# Mutating an antibody Fv against RNA polymerase subunit delta

The target is DNA-directed RNA polymerase subunit delta from Mycoplasmatota, possibly a single domain of it.

Target sequence: MKTMVDVAIEYLNSHGQDNFENIFTAVKKEFQEKWQNEAKKNNLTMEEILVKKTGEFYKLLTVYAKFTHLGNNEWDLSYIEK

Starting Fv, numbered sequentially along each chain: VH: EVKLVESGGGLVKPGGSLKLSCAASGFKFALYKMSWVRQTPEKRLEWVVSIDATIILSYLDSVKGRFTVSRDNARNILYLQMTSLRSEDTAMYFCARSPLLGDDEPSEMRVWGAGTSVTVSS VL: DVLMTQTPLSLPVSLGDQASISCRSSQTLLDILGDNKLDWFLQKPGQSPKLLIYKGSNRASGVPDRFSGSGSGTDFTLKISRVEAEDLGVYYCFQSRHNPYTFGGGTKLEIK

A model of the two together, with the target as the first chain:
Amino acid sequence: MKTMVDVAIEYLNSHGQDNFENIFTAVKKEFQEKWQNEAKKNNLTMEEILVKKTGEFYKLLTVYAKFTHLGNNEWDLSYIEK
Amino acid sequence: EVKLVESGGGLVKPGGSLKLSCAASGFKFALYKMSWVRQTPEKRLEWVVSIDATIILSYLDSVKGRFTVSRDNARNILYLQMTSLRSEDTAMYFCARSPLLGDDEPSEMRVWGAGTSVTVSS
Amino acid sequence: DVLMTQTPLSLPVSLGDQASISCRSSQTLLDILGDNKLDWFLQKPGQSPKLLIYKGSNRASGVPDRFSGSGSGTDFTLKISRVEAEDLGVYYCFQSRHNPYTFGGGTKLEIK
């Protein structure tokens, strides 16, 4: 099961560093049907669910060591030796 | 009707401070990314700063550390606190609403206010 | 920063003429969805900028069909098929693909 973090890693591997908004565009593309269904179940508009998911995703970028903030909301994968 | 009204501009000396306000109405302000854009006397447009619903911020490098954006979602007001003002900060300052991330008809600054004038001069 | 170069800086026209304005970016403006993050604004004297074209080629609501945008990646064009008096003002291109967001220097459309 893909997570938001999995999608972000795939995006940054294939496209290199990018701003939060473009990375989130990839995440939204993957999950938007699930998020539409979640919004209906919770009696929320799509706008409200997108704000919630944006905040959740930003928090994941800031807490996971796999991601590095390069300044001005530009992000890339951290160097991780295998 | 979607409306943005800026205020708080004025004449100030170099090194001084001003706090700009943008009153928003006609939409669910708390959900939207908001931006400040300025227009110099030479008519050049410069994006200054954005703040989204989750308080994720982006700043123009030349104002970073001197300008602070904030929002009061209960009152539907966007703020720009400017400090250490320089003559190059002289401009008309516009408040603009950006679309939500992932909106099918997105453009960054679809709705603009009329602006408030800031003059930094000795 | 992405440099946005507009040409010409000034475009004198007669009413009814076609006008063409170029915008070139120093980096591609395509996003993952294949959308060009390039907008066109018109600022009439004494007014705030107003959106004309988004994603390179889509007319904003209420914009007459004599306005058209074209191009992709780094080279973009705004055309006005028959210039009317209400079209006079300064046109700006704007990119939101890369931080910081940047505007072109503007093109003043004015009567010859």

All structures and binding outcomes here are computed predictions, not measurements.

## VH E108G/VL N99T

VH E108 (CDR-H3) had no stable target contact, while VL N99 (CDR-L3) hydrogen-bonded to the target's N72 backbone. The variant was predicted to bind more avidly than the starting design and became the reference. T99 bonded to target N19, and G108 remained out of contact. Either the new bond or the removal of an acid facing an acidic target may have helped.

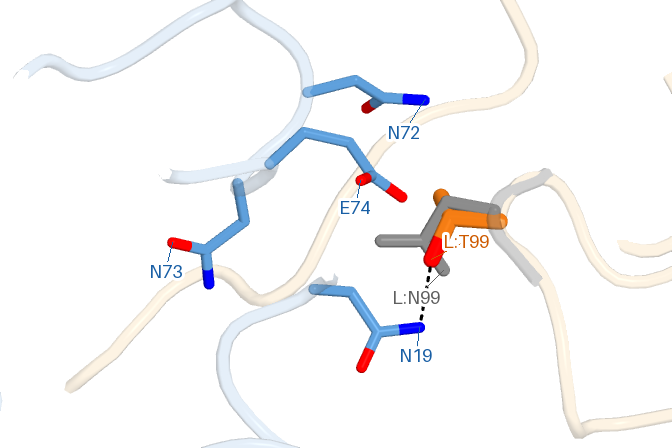
VL N99T near target N19, N72, N73 and E74, with the old side chain gray, the new one orange and the target's residues blue. Only one of the repeated predictions is pictured each time, with dashes for its possible hydrogen bonds; the description keeps to bonds found in a majority of the models.

## VL R97N

R97 (CDR-L3) formed a salt bridge with target D18, bonded to N19 and N22 through backbone, and packed against N22. All told, the modelled variant bound far more weakly and was dropped. Only the N22 hydrogen bond survived, suggesting that this site needs arginine's reach and charge.

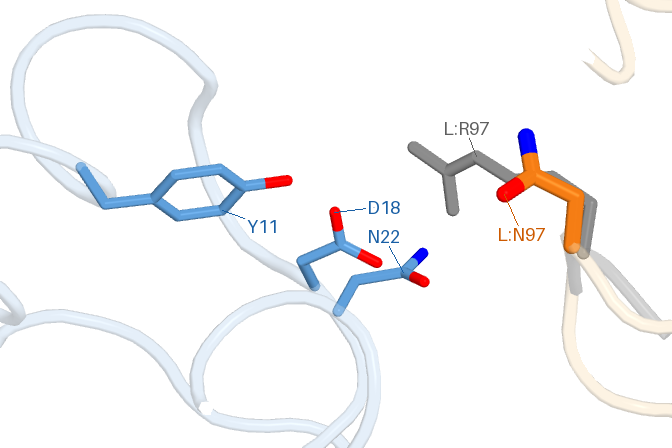
VL R97N with target Y11, D18 and N22.

## VH L101A

L101 (CDR-H3) rested against target F24. Predicted engagement remained about steady, and leucine stayed. Alanine merely grazed target L50, but VH I56 gained a backbone hydrogen bond to target N73, perhaps compensating.

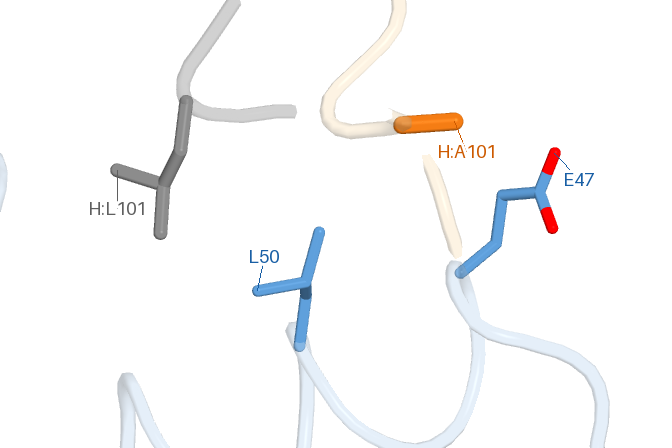
VH L101A near target E47 and L50, with the old binder laid onto the new pose.

## VH I55W/VL I32L

VH I55 (CDR-H2) packed against target T54 and Y58, and VL I32 (CDR-L1) against target Y11, H15, T25 and A26. The computed outcome was a large loss against the reference, which stood. W55 found no lasting contact, and L32 kept only Y11 and A26. Either side chain may have fitted its helical surface poorly.

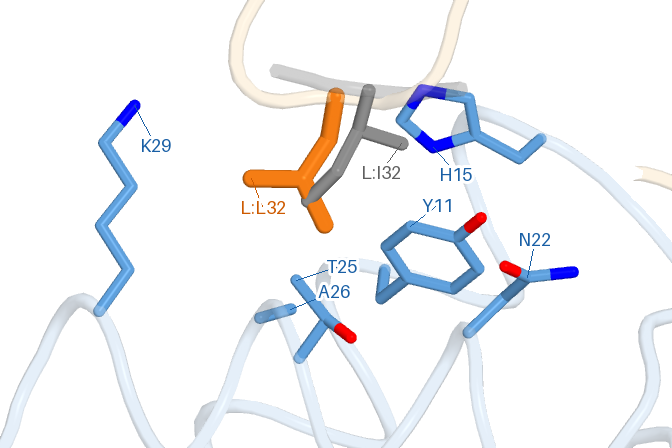
VL I32L with target Y11, H15, N22, T25, A26 and K29.

## VH L31W/I56V

L31 (CDR-H1) lay against target E48, while I56 (CDR-H2) brushed target N73. In silico, the pair looked like a downgrade and was discarded. W31 added target V51, V56 lost contact, and VH A53 left V51. With new bonds also forming elsewhere, the contacts did not explain the decline.

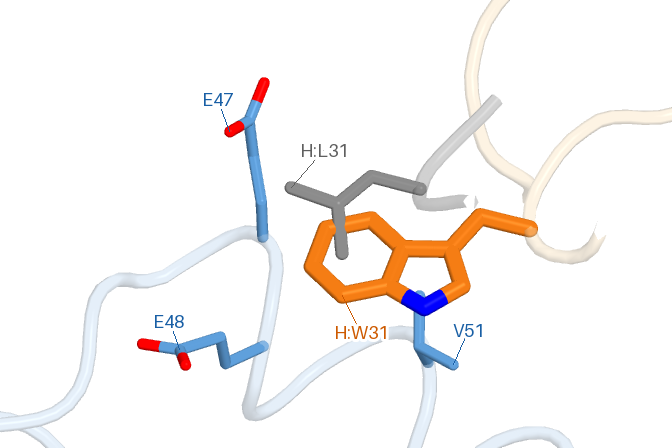
VH L31W with target E47, E48 and V51.

## VH I55F/VL Y101N

VH I55 packed against target T54 and Y58, and VL Y101 (CDR-L3) hydrogen-bonded to target E21. The variant was expected to bind about as avidly as the reference, which was kept. Neither new residue held a contact, but VH T54 settled against target V51 and T54, possibly offsetting the losses.

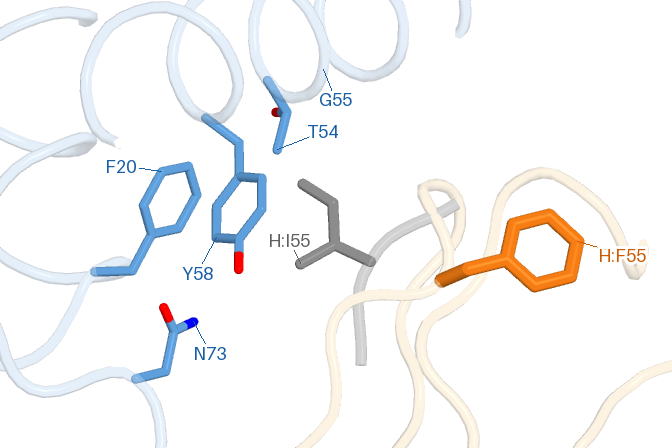
VH I55F near target F20, T54, G55, Y58 and N73.

## VH A30E/VL I32V

VH A30 (CDR-H1) had no regular partner, while VL I32 touched target Y11, H15, T25 and A26. Overall, the modelled variant bound more strongly and became the reference. E30 skimmed target V51, and V32 kept all but H15, perhaps because valine preserves isoleucine's β-branch. VH L31 reached target E47, VH I56 bonded to target N73, and VH D104 formed a salt bridge with target K28. These indirect gains may have mattered, though neither mutation was isolated.

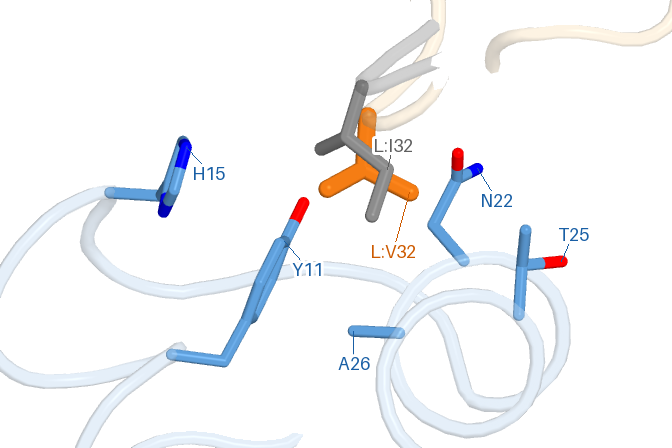
VL I32V with target Y11, H15, N22, T25 and A26.

## VL Y101R

Y101 shared a hydrogen bond with target E21. With arginine, predicted engagement held steady, so tyrosine remained. R101 formed a salt bridge with E21, which may have barely repaid the cost of pulling both charges from water.

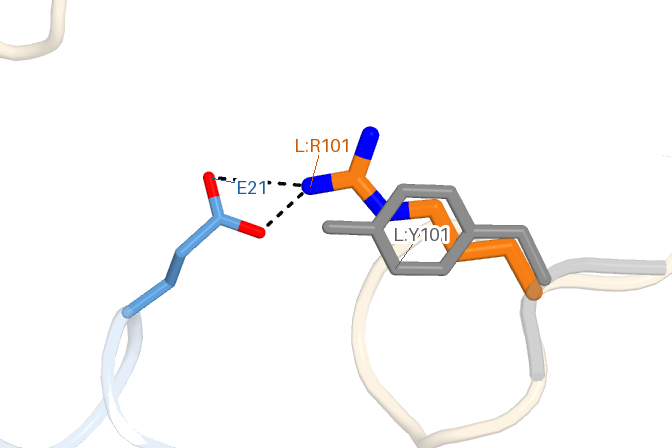
VL Y101R with target E21.

## VH L57N/VL D31L

VH L57 (CDR-H2) packed against target E21 and made a backbone hydrogen bond to N73. VL D31 (CDR-L1) grazed target N22. The predicted result was a large loss, and neither mutation was kept. VL L31 packed against N22, but N57 only brushed target N72 and N73, and VH I55 left target T54 and Y58. A loosened CDR-H2 was a plausible cause.

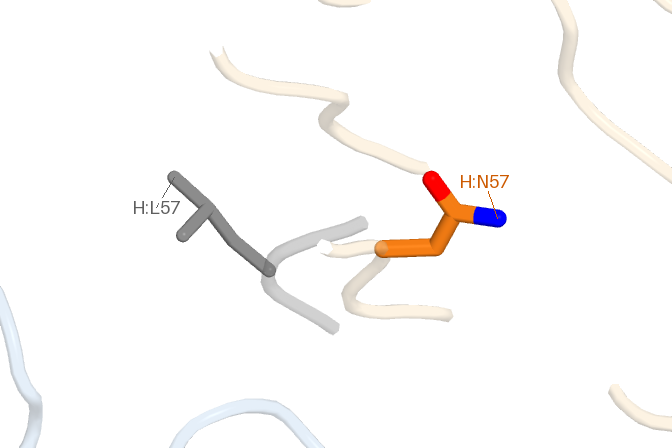
VH L57N, with the old binder laid onto the new pose and no target residue near enough to draw.

## VH D52V

D52 (CDR-H2) lightly touched target T54. Checked in silico, valine looked like an upgrade, and the variant became the reference. V52 itself only skimmed target E21 and T54. Elsewhere, VH S58 bonded to target N72 as VH Y59 let go, and VH L101 traded target F20 for K28 and L50. Removing a negative charge near E21 probably let the loops settle more favorably.

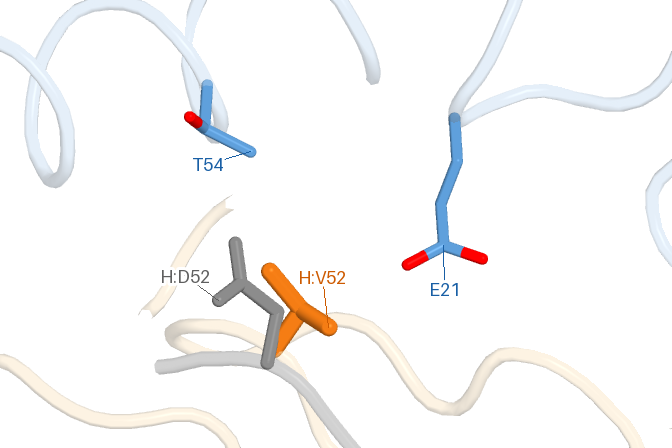
VH D52V with target E21 and T54.

## VH I56F/VL D31R

VH I56 and VL D31 made glancing contact with target N73 and N22, respectively. The variant was predicted to bind less avidly than the reference and was set aside. F56 made a backbone bond to N73, and R31 bonded to target T25. However, VH L57 and VL V32 lost their backbone bonds to N73 and N22, so the larger residues may have displaced useful neighbors.

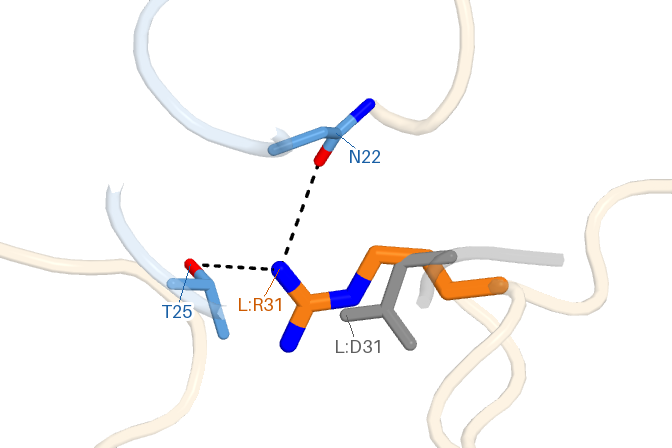
VL D31R with target N22 and T25.

## VL D31N/Y101K

D31 brushed target N22, and Y101 bonded to target E21. On balance, the modelled variant bound much like the reference, which stayed. N31 skimmed target N22 and T25, while K101 formed a salt bridge with E21. As with arginine, the charge pair brought no evident advantage.

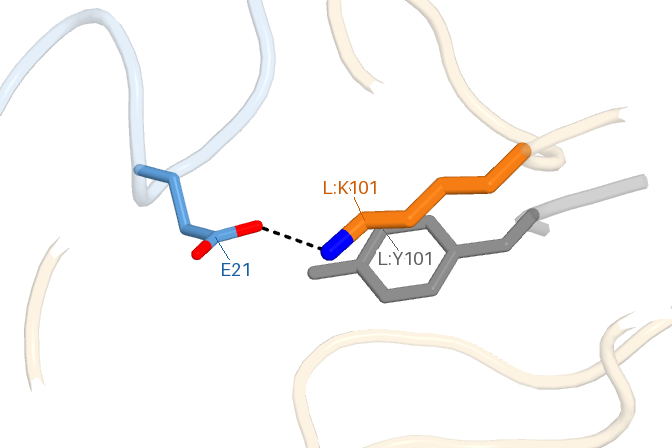
VL Y101K with target E21.

## VH L57P/D103S

L57 contacted target E21 and N73, while D103 (CDR-H3) packed against target T25 and K28 and formed a salt bridge with the latter. Predicted engagement faded, and the variant was dropped. P57, lacking a backbone NH, only grazed target N72 and N73, and S103 lay against target E47. Losing either the N73 hydrogen bond or the salt bridge could have been responsible.

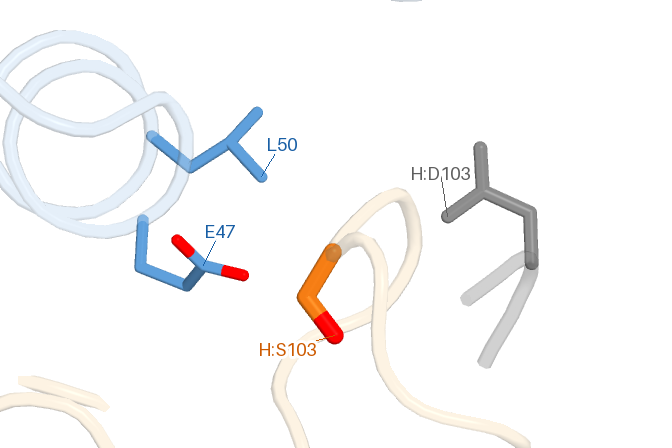
VH D103S near target E47 and L50, with the old binder laid onto the new pose.

## VH L57V/L100N

L57 held target E21 and N73, and L100 (CDR-H3) covered target L50 and V51. The computed outcome was a large loss, leaving the reference unchanged. V57 just reached N73 and N100 just reached V51, while VH I55 left target F20 and T54. Shorter or more polar residues probably covered these surfaces poorly, though their separate effects were unknown.

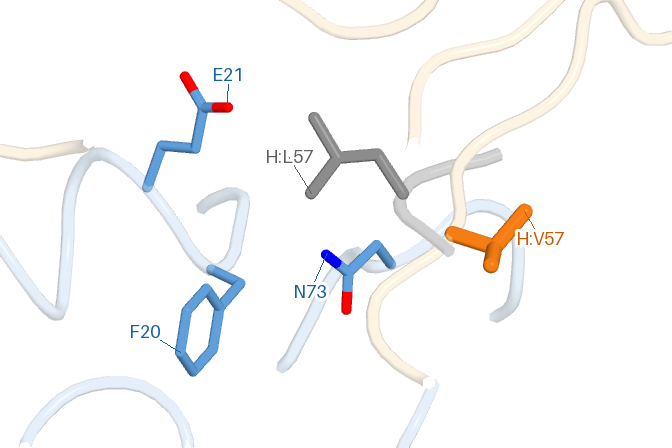
VH L57V with target F20, E21 and N73.

## VH L31I

L31 packed against target E47 and E48. In silico, the swap looked like a wash and was not adopted. I31 kept both and added target V51, while VH D103 slipped off target T25. The two isomers apparently suited this surface similarly.

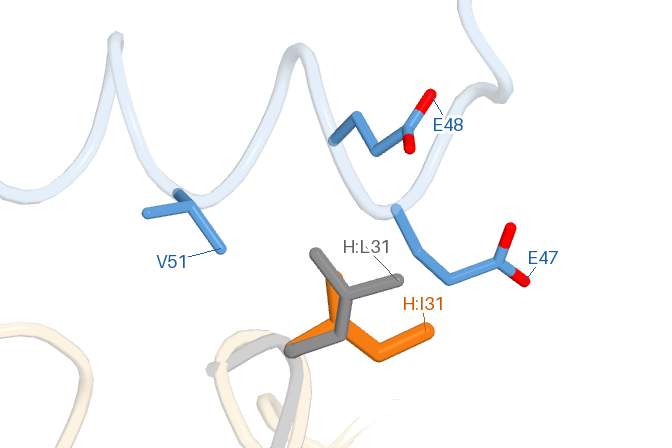
VH L31I with target E47, E48 and V51.

## VH D103S/G108E

D103 touched target T25 and paired with K28, whereas G108 had no consistent contact. The variant was expected to bind less avidly than the reference and was discarded. S103 lost the salt bridge and merely grazed target L50, and the restored E108 sat near target E21. Lost attraction, added repulsion or both likely contributed.

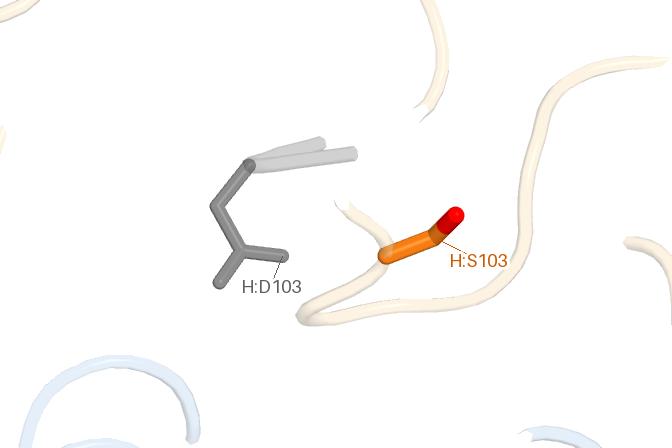
VH D103S, with the old binder laid onto the new pose and no target residue within drawing range.

## VL Y101H

Y101 hydrogen-bonded to target E21. All told, the modelled variant bound about the same, and tyrosine was retained. H101 only brushed E21, suggesting that the bond contributed little.

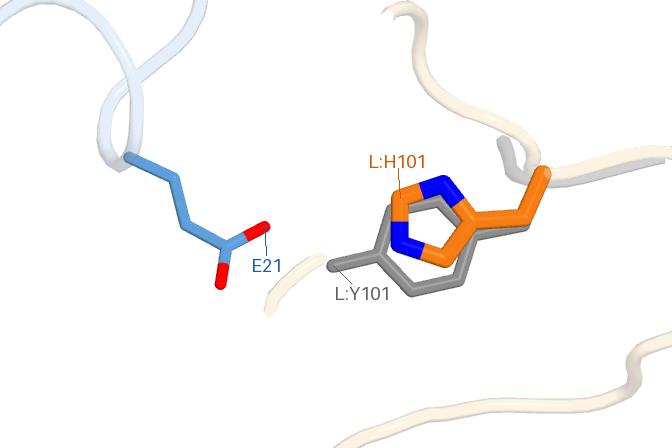
VL Y101H with target E21.

## The resulting Fv and the target's preferences

The best design was the reference established by VH D52V, carrying VH A30E/D52V/E108G and VL I32V/N99T. It was predicted to bind far better than the start, with a confidently modelled interface.

Final sequence: VH: EVKLVESGGGLVKPGGSLKLSCAASGFKFELYKMSWVRQTPEKRLEWVVSIVATIILSYLDSVKGRFTVSRDNARNILYLQMTSLRSEDTAMYFCARSPLLGDDEPSGMRVWGAGTSVTVSS VL: DVLMTQTPLSLPVSLGDQASISCRSSQTLLDVLGDNKLDWFLQKPGQSPKLLIYKGSNRASGVPDRFSGSGSGTDFTLKISRVEAEDLGVYYCFQSRHTPYTFGGGTKLEIK

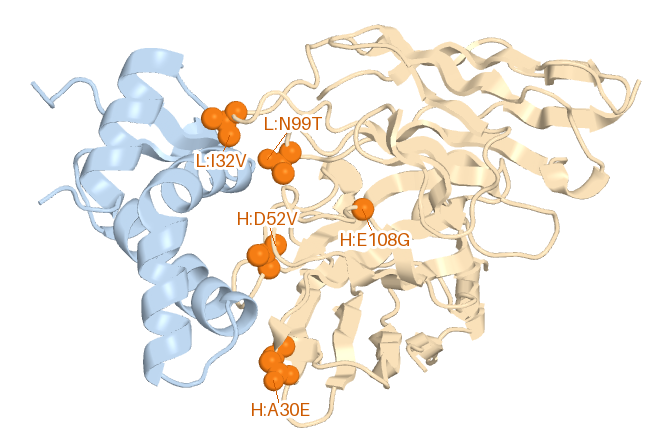
The final complex, with the target pale blue, the binder pale orange and side chains that differ from the start as orange spheres.

The predictions favor matching the target's local charges. The clearest case is arginine at VL 97, facing target D18. Acids at VH 103 and 104 pair with target K28, and lysines at VH 28 and 33 pair with target E48 and E21, although none of these was tested alone. Acids near target E21 are best avoided: valine is favored at VH 52 and, less certainly, glycine at VH 108.

Paired mutations point to aliphatic residues for packing: leucine at VH 57 against target E21 and N73, leucine at VH 100 over target L50 and V51, and valine at VL 32 against target Y11 and T25. VH S58 and VL T99 supply hydrogen bonds to target N72.

Bulky aromatics at VH 31, 55 and 56 appeared only in variants with unchanged or weaker predicted binding. VL 101 tolerated varied polar residues, and a salt bridge there offered no predicted gain, so a new contact alone is a poor reason to keep a mutation.